The target is the gntR-type helix-turn-helix domain of the Bacillus licheniformis gluconate operon transcriptional repressor: ASTGVRVACELRMRIISGLIESGTILSENKLAAEFSVSRSPIREALKILASEKIIRLERMGAVVIGL

The starting antibody Fv has heavy (H:) and light (L:) chains, each numbered sequentially: VH: QVQLVQSGAEVKKPGSSVKVSCKASGYTFTDYEIHWVRQAPGQGLEWMGEIQPEDGYTDYNQRFKGRVTITADESTSTAYMELSSLRSEDTAVYYCARALGEDTPIMGIWGQGTLVTVSS VL: DIVMTQTPLSLSVTPGQPASISCRSSQSLLNRLGENMLHWYLQKPGQSPQLLIYEASNRASGVPDRFSGSGSGTDFTLKISRVEAEDVGVYYCMQSVQTPRTFGQGTKLEIK

Predicted complex (target, then binder):
């Protein structure tokens, strides 16, 4: 799977399990640093999660909606 | 074929600035990070910073403390590195390098290098 | 900053013999996806650096299979199974797990 898909899987697990609460602000730059990847796969991951309605896209990041 | 072609050698005086260009060809310029690395004569490699040409986002080595500015011009597929307040210890070969892949911070393809000599 | 320490700093090898270079980091180079963000470069005399090994053990395109990388976390090794004359140059390890990206001091390989 692409790096973006792998990052999306990890973040989805954290959100579904409650490790990341609804309303949490996800920073594109902080995620790139945490995963040691460029920002491109982070943006891909956030788009995937937004299409699943788990997050809402924001400028330079996202806000967690949850299930 | 992927190529990074850098501008020619420069001789500068202390206190001045230098701007080195790095023209990319053979790929979609905005898809890959560009890194800048320097090498003083007889010394090792030192990472200066990187840019994401798609949106201009940069990350710099704090060792240079605001003296380095990295930019990208999408229309010409060219990245630039400007180093200000030059000192003699800034004498080095300056390299640009493209990321190995679109999603990795791994320098894969390197330019030929640009010698910058700072002398009084 | 993550400090990268290479040993030895200089290596003189008879053609056809193996060579081994060690790289040790001051912090783990594992990212959140389980990848070791440790890479090896060769700078031949008068040339730009070229990527040899990425993510500890993957050979870059066009790199001969006599080059191999291993290690995890903080200890990494580059091996050349049979040194050839064209392998002369300075070898650097580099970490990309965080910024600033940092290199080891380099290991100069010579033919004796």
């Amino acid at each position: 799977a692409s790096t973006g898909v792998r990052v999306a899987c990890e973040l989805r697990m954290r959100i579904i399990s409650g490790l990341i609460e609804s309303g949490t602000i996800l920073s594109e730059n902080k995620l790139a640093a945490e995963f040691s990847v460029s920002r491109s796969p982070i943006r891909e991951a956030l788009k995937i999660l937004a299409s699943e309605k788990i997050i809402r896209l924001e400028r330079m990041g996202a806000v967690v909606i949850g299930l | 074929q992927v190529q990074l072609v850098q501008s020619g050698a420069e001789v500068k005086k202390p206190g001045s600035s230098v701007k080195v260009s790095c023209k990319a060809s053979g790929y979609t310029f905005t898809d890959y990070e560009i890194h800048w690395v320097r090498q003083a004569p007889g010394q090792g490699l030192e990472w200066m910073g990187e840019i994401q040409p798609e949106d201009g986002y940069t990350d710099y080595n704090q060792r240079f403390k605001g003296r380095v500015t990295i930019t990208a011009d999408e229309s010409t597929s060219t990245a630039y590195m400007e180093l200000s307040s030059l000192r003699s210890e800034d004498t080095a070969v300056y390299y640009c390098a493209r990321a190995l892949g679109e999603d990795t911070p791994i320098m894969g393809i390197w330019g030929q290098g640009t010698l910058v000599t700072v002398s009084s | 900053d993550i400090v990268m320490t290479q040993t030895p700093l200089s290596l003189s090898v008879t053609p056809g013999q193996p060579a081994s270079i060690s790289c040790r980091s001051s912090q783990s180079l594992l990212n959140r996806l389980g990848e070791n963000m440790l890479h090896w470069y060769l700078q031949k005399p008068g040339q730009s650096p070229q990527l040899l090994i990425y993510e500890a053990s993957n050979r870059a395109s066009g790199v001969p299979d006599r080059f191999s990388g291993s290690g995890s976390g903080t200890d990494f090794t580059l091996k050349i199974s049979r040194v050839e004359a064209e392998d002369v140059g300075v070898y650097y390890c580099m970490q990309s797990v965080q910024t600033p990206r940092t290199f080891g001091q380099g290991t100069k390989l010579e033919i004796k």

All structures and outcomes here are computational predictions about the binding interface, not measurements.

Should the H:E54N/H:D103I/H:T104Q variant be considered a downgrade from our baseline, the starting design?

Prediction: Yes, a downgrade. In the baseline, H:Glu54 forms a salt bridge with target Arg43, H:Asp103 hydrogen-bonds to target Thr3, and H:Thr104 only grazes target Ser38. Losing both acids may be the cost, but the variant cannot be placed reliably.

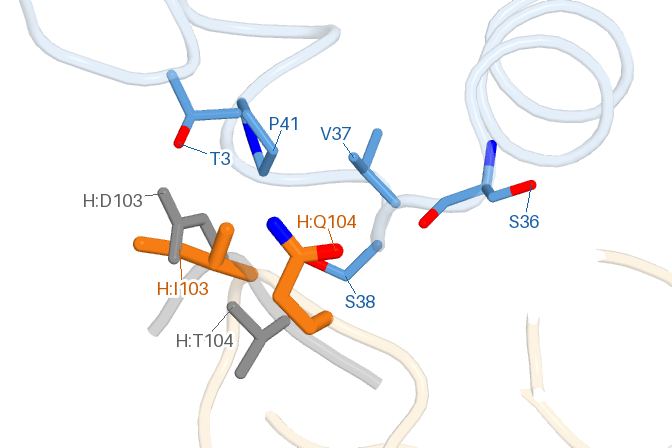
H:D103I/H:T104Q, with old side chains gray, new ones orange, and target residues, including Thr3, Ser38 and Pro41, blue. Only one of the repeated predictions is pictured each time, with dashes for its possible hydrogen bonds; a bond that most other predictions lack is treated as absent in the text.

Does L:R32G/L:L33F leave the target bound more firmly than the baseline does?

Prediction: Yes, more firmly. In CDR-L1, L:Arg32 pairs with target Glu34 but also sits near the target's positive Arg14. Glycine gives up the salt bridge, makes a backbone hydrogen bond with Glu34, and plausibly relieves repulsion. L:Phe33 loses a backbone hydrogen bond to target Arg6 but packs against Val7 as well as Arg6 and Phe35. Both edits enter the baseline.

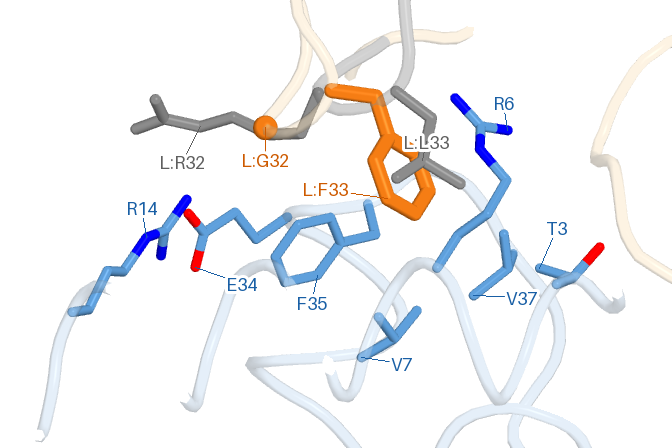
L:R32G/L:L33F beside target Arg6, Val7, Arg14, Glu34 and Phe35.

Would L:F33Y/L:E35Y be preferred over this new baseline for engaging the target?

Prediction: No, the baseline binds far better. The variant's pose is uncertain, but one tyrosine brings a hydroxyl to a largely nonpolar contact, and the other removes the charge that pairs L:Glu35 with target Arg6. Either could hurt.

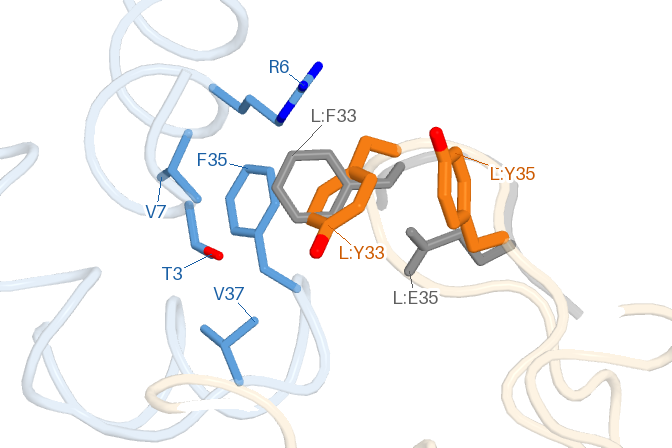
L:F33Y/L:E35Y beside target Arg6, Val7 and Phe35.

Is H:Y57W/H:P105F/L:M37Y a step down from the baseline?

Prediction: Yes, a step down. H:Trp57 still rests on target Arg39 but loses Asn29. H:Phe105 reaches beyond proline's contact with target Ser36 to Val37 and Ser38, while L:Tyr37, like methionine, lies against Ser36. The larger rings may fit this target loop awkwardly, though the contacts give no clear cause.

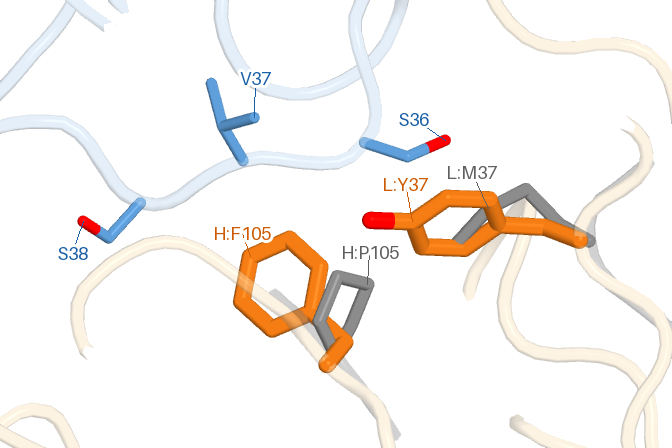
H:P105F/L:M37Y with target Ser36, Val37 and Ser38.

Is the target held more firmly after H:Y57D/H:D103N/L:G32W?

Prediction: No, far less firmly. No dependable pose emerges. The edits remove the H:Tyr57 ring from target Asn29 and Arg39, neutralize H:Asp103 beside target Thr3, and add bulk where L:Gly32 meets the target backbone. Their effects cannot be separated.

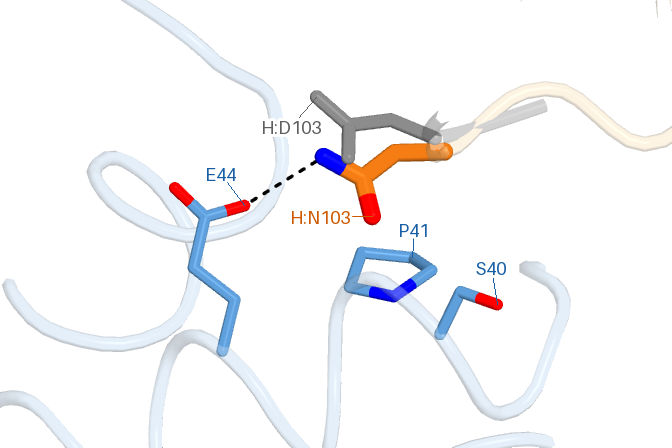
H:D103N near target Ser40, Pro41 and Glu44, with the old binder laid onto the new pose.

Would we choose H:E54W/H:D103F over the baseline?

Prediction: No; neither binds better. Both rings settle against target Ser40, and H:Phe103 retains contact with Pro41. This packing may offset the lost links from H:Glu54 to target Arg43, H:Asp103 to Thr3, and neighboring H:Asp55 to Arg39. The baseline stays.

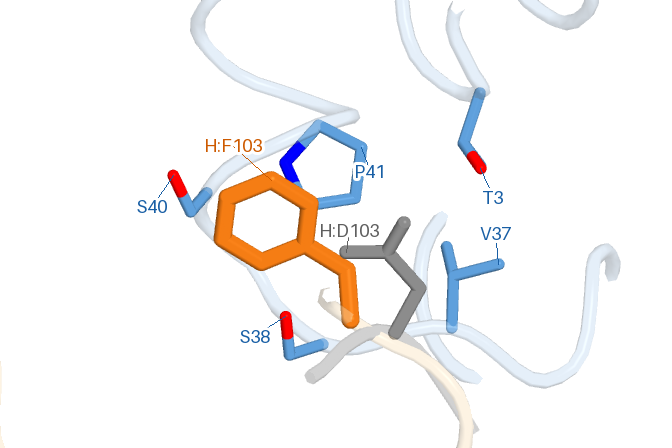
H:D103F with target Thr3, Ser40 and Pro41.

Should we count H:Q52D/L:F33L as a downgrade?

Prediction: No, essentially a lateral move. In CDR-H2, H:Asp52 replaces glutamine's hydrogen bond to target Arg39 with a salt bridge but gives up packing against Ser38. L:Leu33 covers the same target residues as phenylalanine. Neither edit is adopted here.

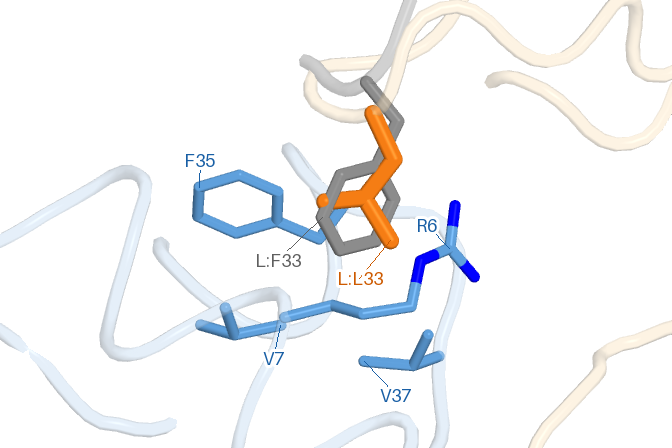
L:F33L against target Arg6, Val7 and Phe35.

Does L:F33Y/L:R101W grip the target more firmly than the baseline?

Prediction: No, far less firmly. The new contacts are unresolved. L:Arg101, in CDR-L3, has no consistent target contact to lose, so suspicion falls again on the hydroxyl of L:Tyr33, although tryptophan could disturb the binder's own loops.

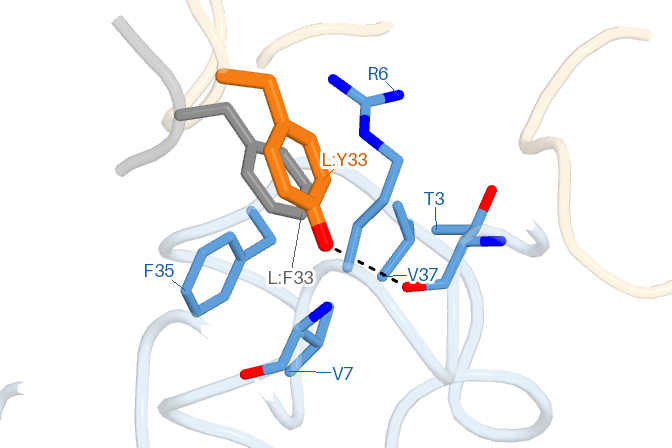
L:F33Y with target Thr3, Arg6, Val7 and Phe35.

Would H:D103S/L:F33Y be the better choice for engaging the target?

Prediction: No, the baseline binds far better. Serine shortens and neutralizes a CDR-H3 side chain that touches target Thr3, Val37 and Pro41. This is also the third large loss with L:Tyr33, each without a trustworthy pose, which implicates tyrosine without isolating it.

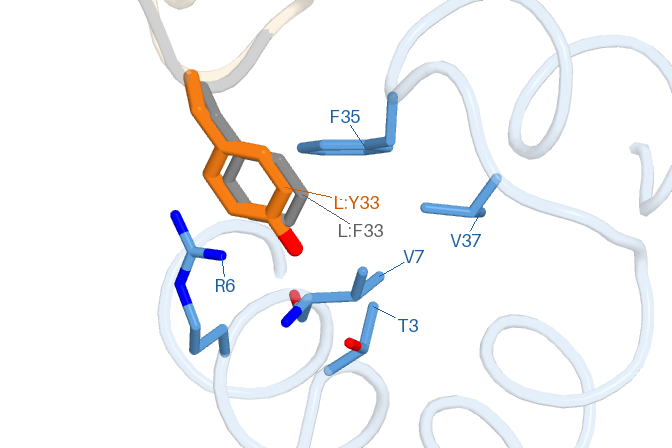
L:F33Y near target Arg6, Val7, Phe35 and Val37.

Does H:P105L/L:F33Q amount to a downgrade?

Prediction: Yes, a downgrade. Glutamine puts a polar amide where L:Phe33 meets target Val7 and Phe35, and leucine replaces the compact H:Pro105 beside target Ser36. Poorer nonpolar packing is plausible, but the geometry is too uncertain to confirm it.

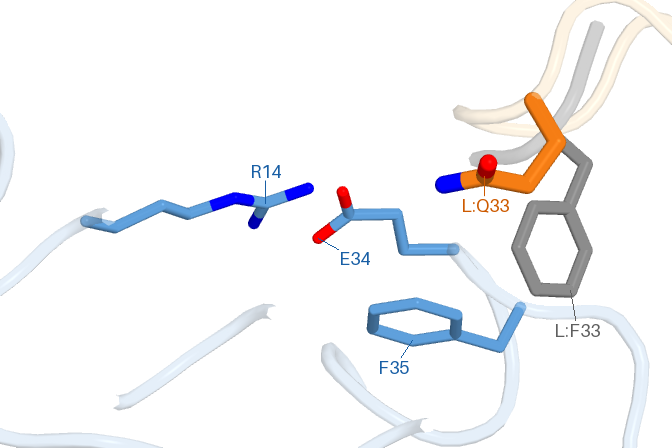
L:F33Q near target Arg14, Glu34 and Phe35, with the old binder overlaid on the new pose.

Does H:E54T/H:T104H/L:F33E bind more firmly than the baseline?

Prediction: No, far less firmly. Threonine cannot keep H:Glu54's salt bridge to target Arg43, histidine enlarges a residue at the interface's fringe, and L:Glu33 brings a charge that may be costly to bury. With no reliable pose, these remain possible causes.

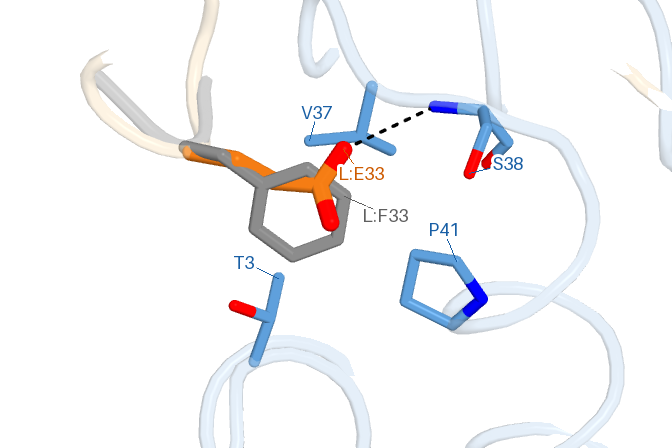
L:F33E near target Thr3, Val37, Ser38 and Pro41, with the old binder superimposed on the new pose.

Would H:P105V/L:F33L be preferred over the baseline?

Prediction: Yes, it binds far better. H:Val105 keeps proline's contact with target Ser36 and adds Val37, while L:Leu33 preserves the packing against target Arg6, Val7 and Phe35. Since L:F33L earlier belonged to a lateral move, valine is the likelier contributor, perhaps because its small branched side chain fits the loop snugly. Both edits join the baseline.

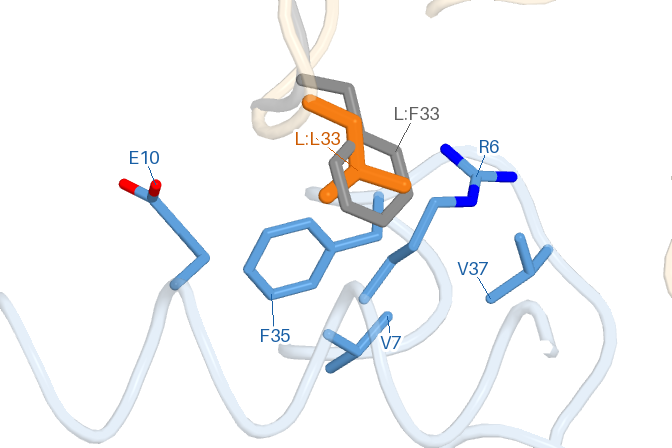
L:F33L with target Arg6, Val7, Glu10 and Phe35.

Is H:T104S/L:E35I a downgrade from this updated baseline?

Prediction: No, about level. H:Ser104 merely brushes target Ser38. L:Ile35 gives up the salt bridge to target Arg6, and L:Leu33 stops packing against that arginine. The contacts do not explain why this costs so little, but the bridge appears dispensable here. The baseline is unchanged.

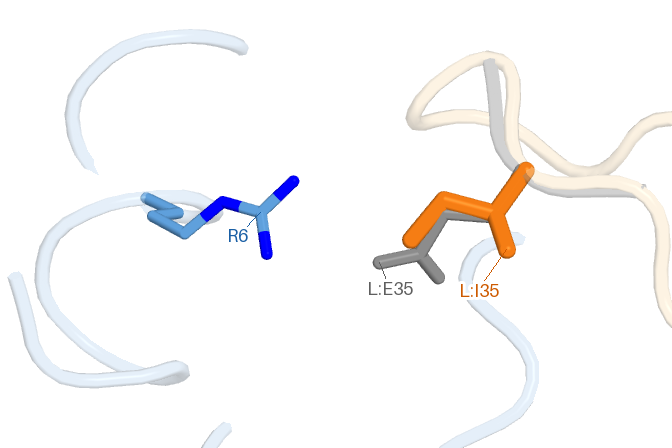
L:E35I beside target Arg6.

Does L:N31W/L:M37Y leave the target more firmly bound?

Prediction: No, far less firmly. L:Asn31 packs against and hydrogen-bonds to target Phe35 and Ser36. Both new rings find hydrogen bonds, L:Trp31 to target Glu34's backbone and Ser36, and L:Tyr37 to Phe35's backbone. Yet L:Gly32 loses its bond to Glu34, and heavy-chain packing against target Ser36 and Arg39 disappears, suggesting that the bulk shifts the binder.

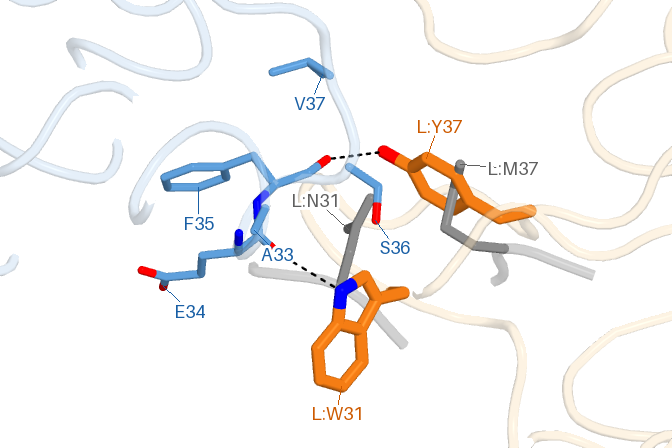
L:N31W/L:M37Y along target Ala33 through Val37.

Should H:E54D/H:Y57D be favored over the baseline?

Prediction: No, the baseline binds better. H:Asp54 keeps the salt bridge to target Arg43, and H:Asp57 adds one to Arg39. However, tyrosine's packing against target Asn29 is lost, as is that of H:Gln52 against Arg39. An extra charge pair may not repay the lost fit.

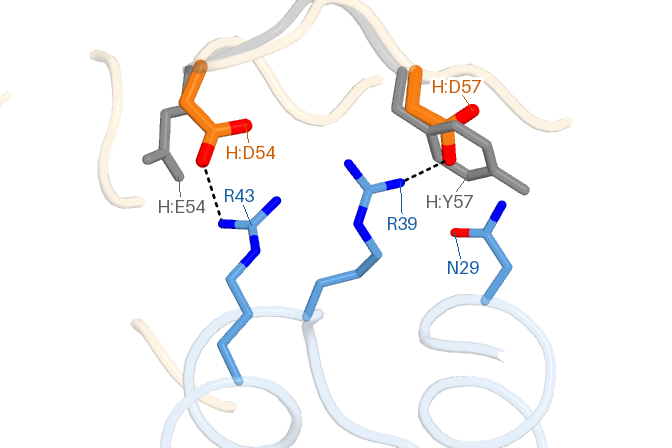
H:E54D/H:Y57D with target Asn29, Arg39 and Arg43.

Should H:Q52D/L:N31S/L:V97R be considered a downgrade?

Prediction: No, an upgrade. Where L:Val97 scarcely reaches the target, L:Arg97 forms a salt bridge with Glu34 and hydrogen-bonds to Ser36 and the backbones of Ala33 and Glu34. L:Ser31 surrenders asparagine's hydrogen bonds, perhaps making room for the arginine. H:Asp52 turns a hydrogen bond with target Arg39 into a salt bridge, and H:Tyr57 gains a hydrogen bond to target Asn29. The three edits share the credit and are kept.

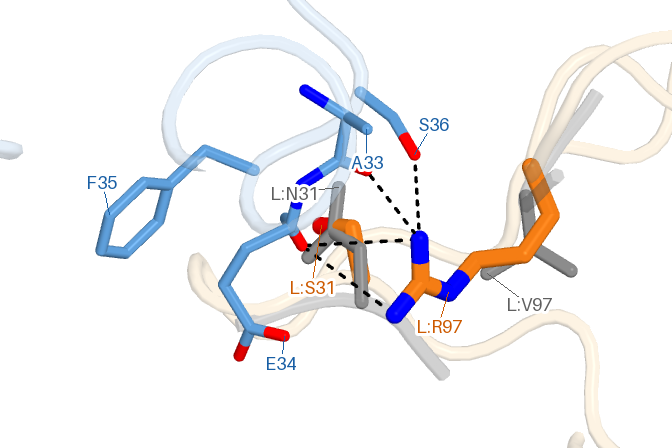
L:N31S/L:V97R with target Ala33, Glu34, Phe35 and Ser36.

The best design overall carries H:Q52D/H:P105V/L:N31S/L:R32G/L:V97R and is predicted, with a confidently modelled interface, to bind far better than the start: VH: QVQLVQSGAEVKKPGSSVKVSCKASGYTFTDYEIHWVRQAPGQGLEWMGEIDPEDGYTDYNQRFKGRVTITADESTSTAYMELSSLRSEDTAVYYCARALGEDTVIMGIWGQGTLVTVSS VL: DIVMTQTPLSLSVTPGQPASISCRSSQSLLSGLGENMLHWYLQKPGQSPQLLIYEASNRASGVPDRFSGSGSGTDFTLKISRVEAEDVGVYYCMQSRQTPRTFGQGTKLEIK

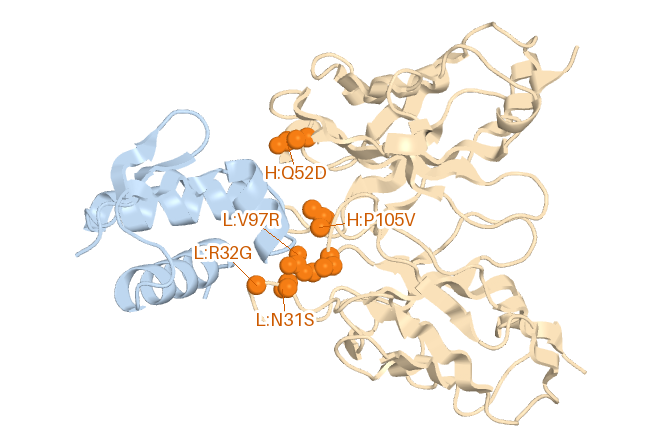
The whole final complex, with the target pale blue, the binder pale orange, and side chains that differ from the start as orange spheres.

What, then, does this target want? The predictions favor acids at H:52, H:54 and H:55 facing target Arg39 and Arg43, with H:Tyr57 against Asn29 and Arg39. In CDR-H3, they favor compact H:Val105 on target Val37 and Ser38, while H:Glu102 and H:Asp103 make backbone hydrogen bonds to Ser38. Paired aromatics at H:54 and H:103 are tolerated without gain.

On the light chain, they favor nonpolar L:Leu33 against target Arg6, Val7 and Phe35, and small residues at L:31 and L:32 alongside L:Arg97, which reaches target Glu34. Although the edits always come in combination, the predictions argue against tyrosine, glutamine or glutamate at L:33, replacing H:Tyr57, and added bulk at H:105, L:31, L:32 or L:37.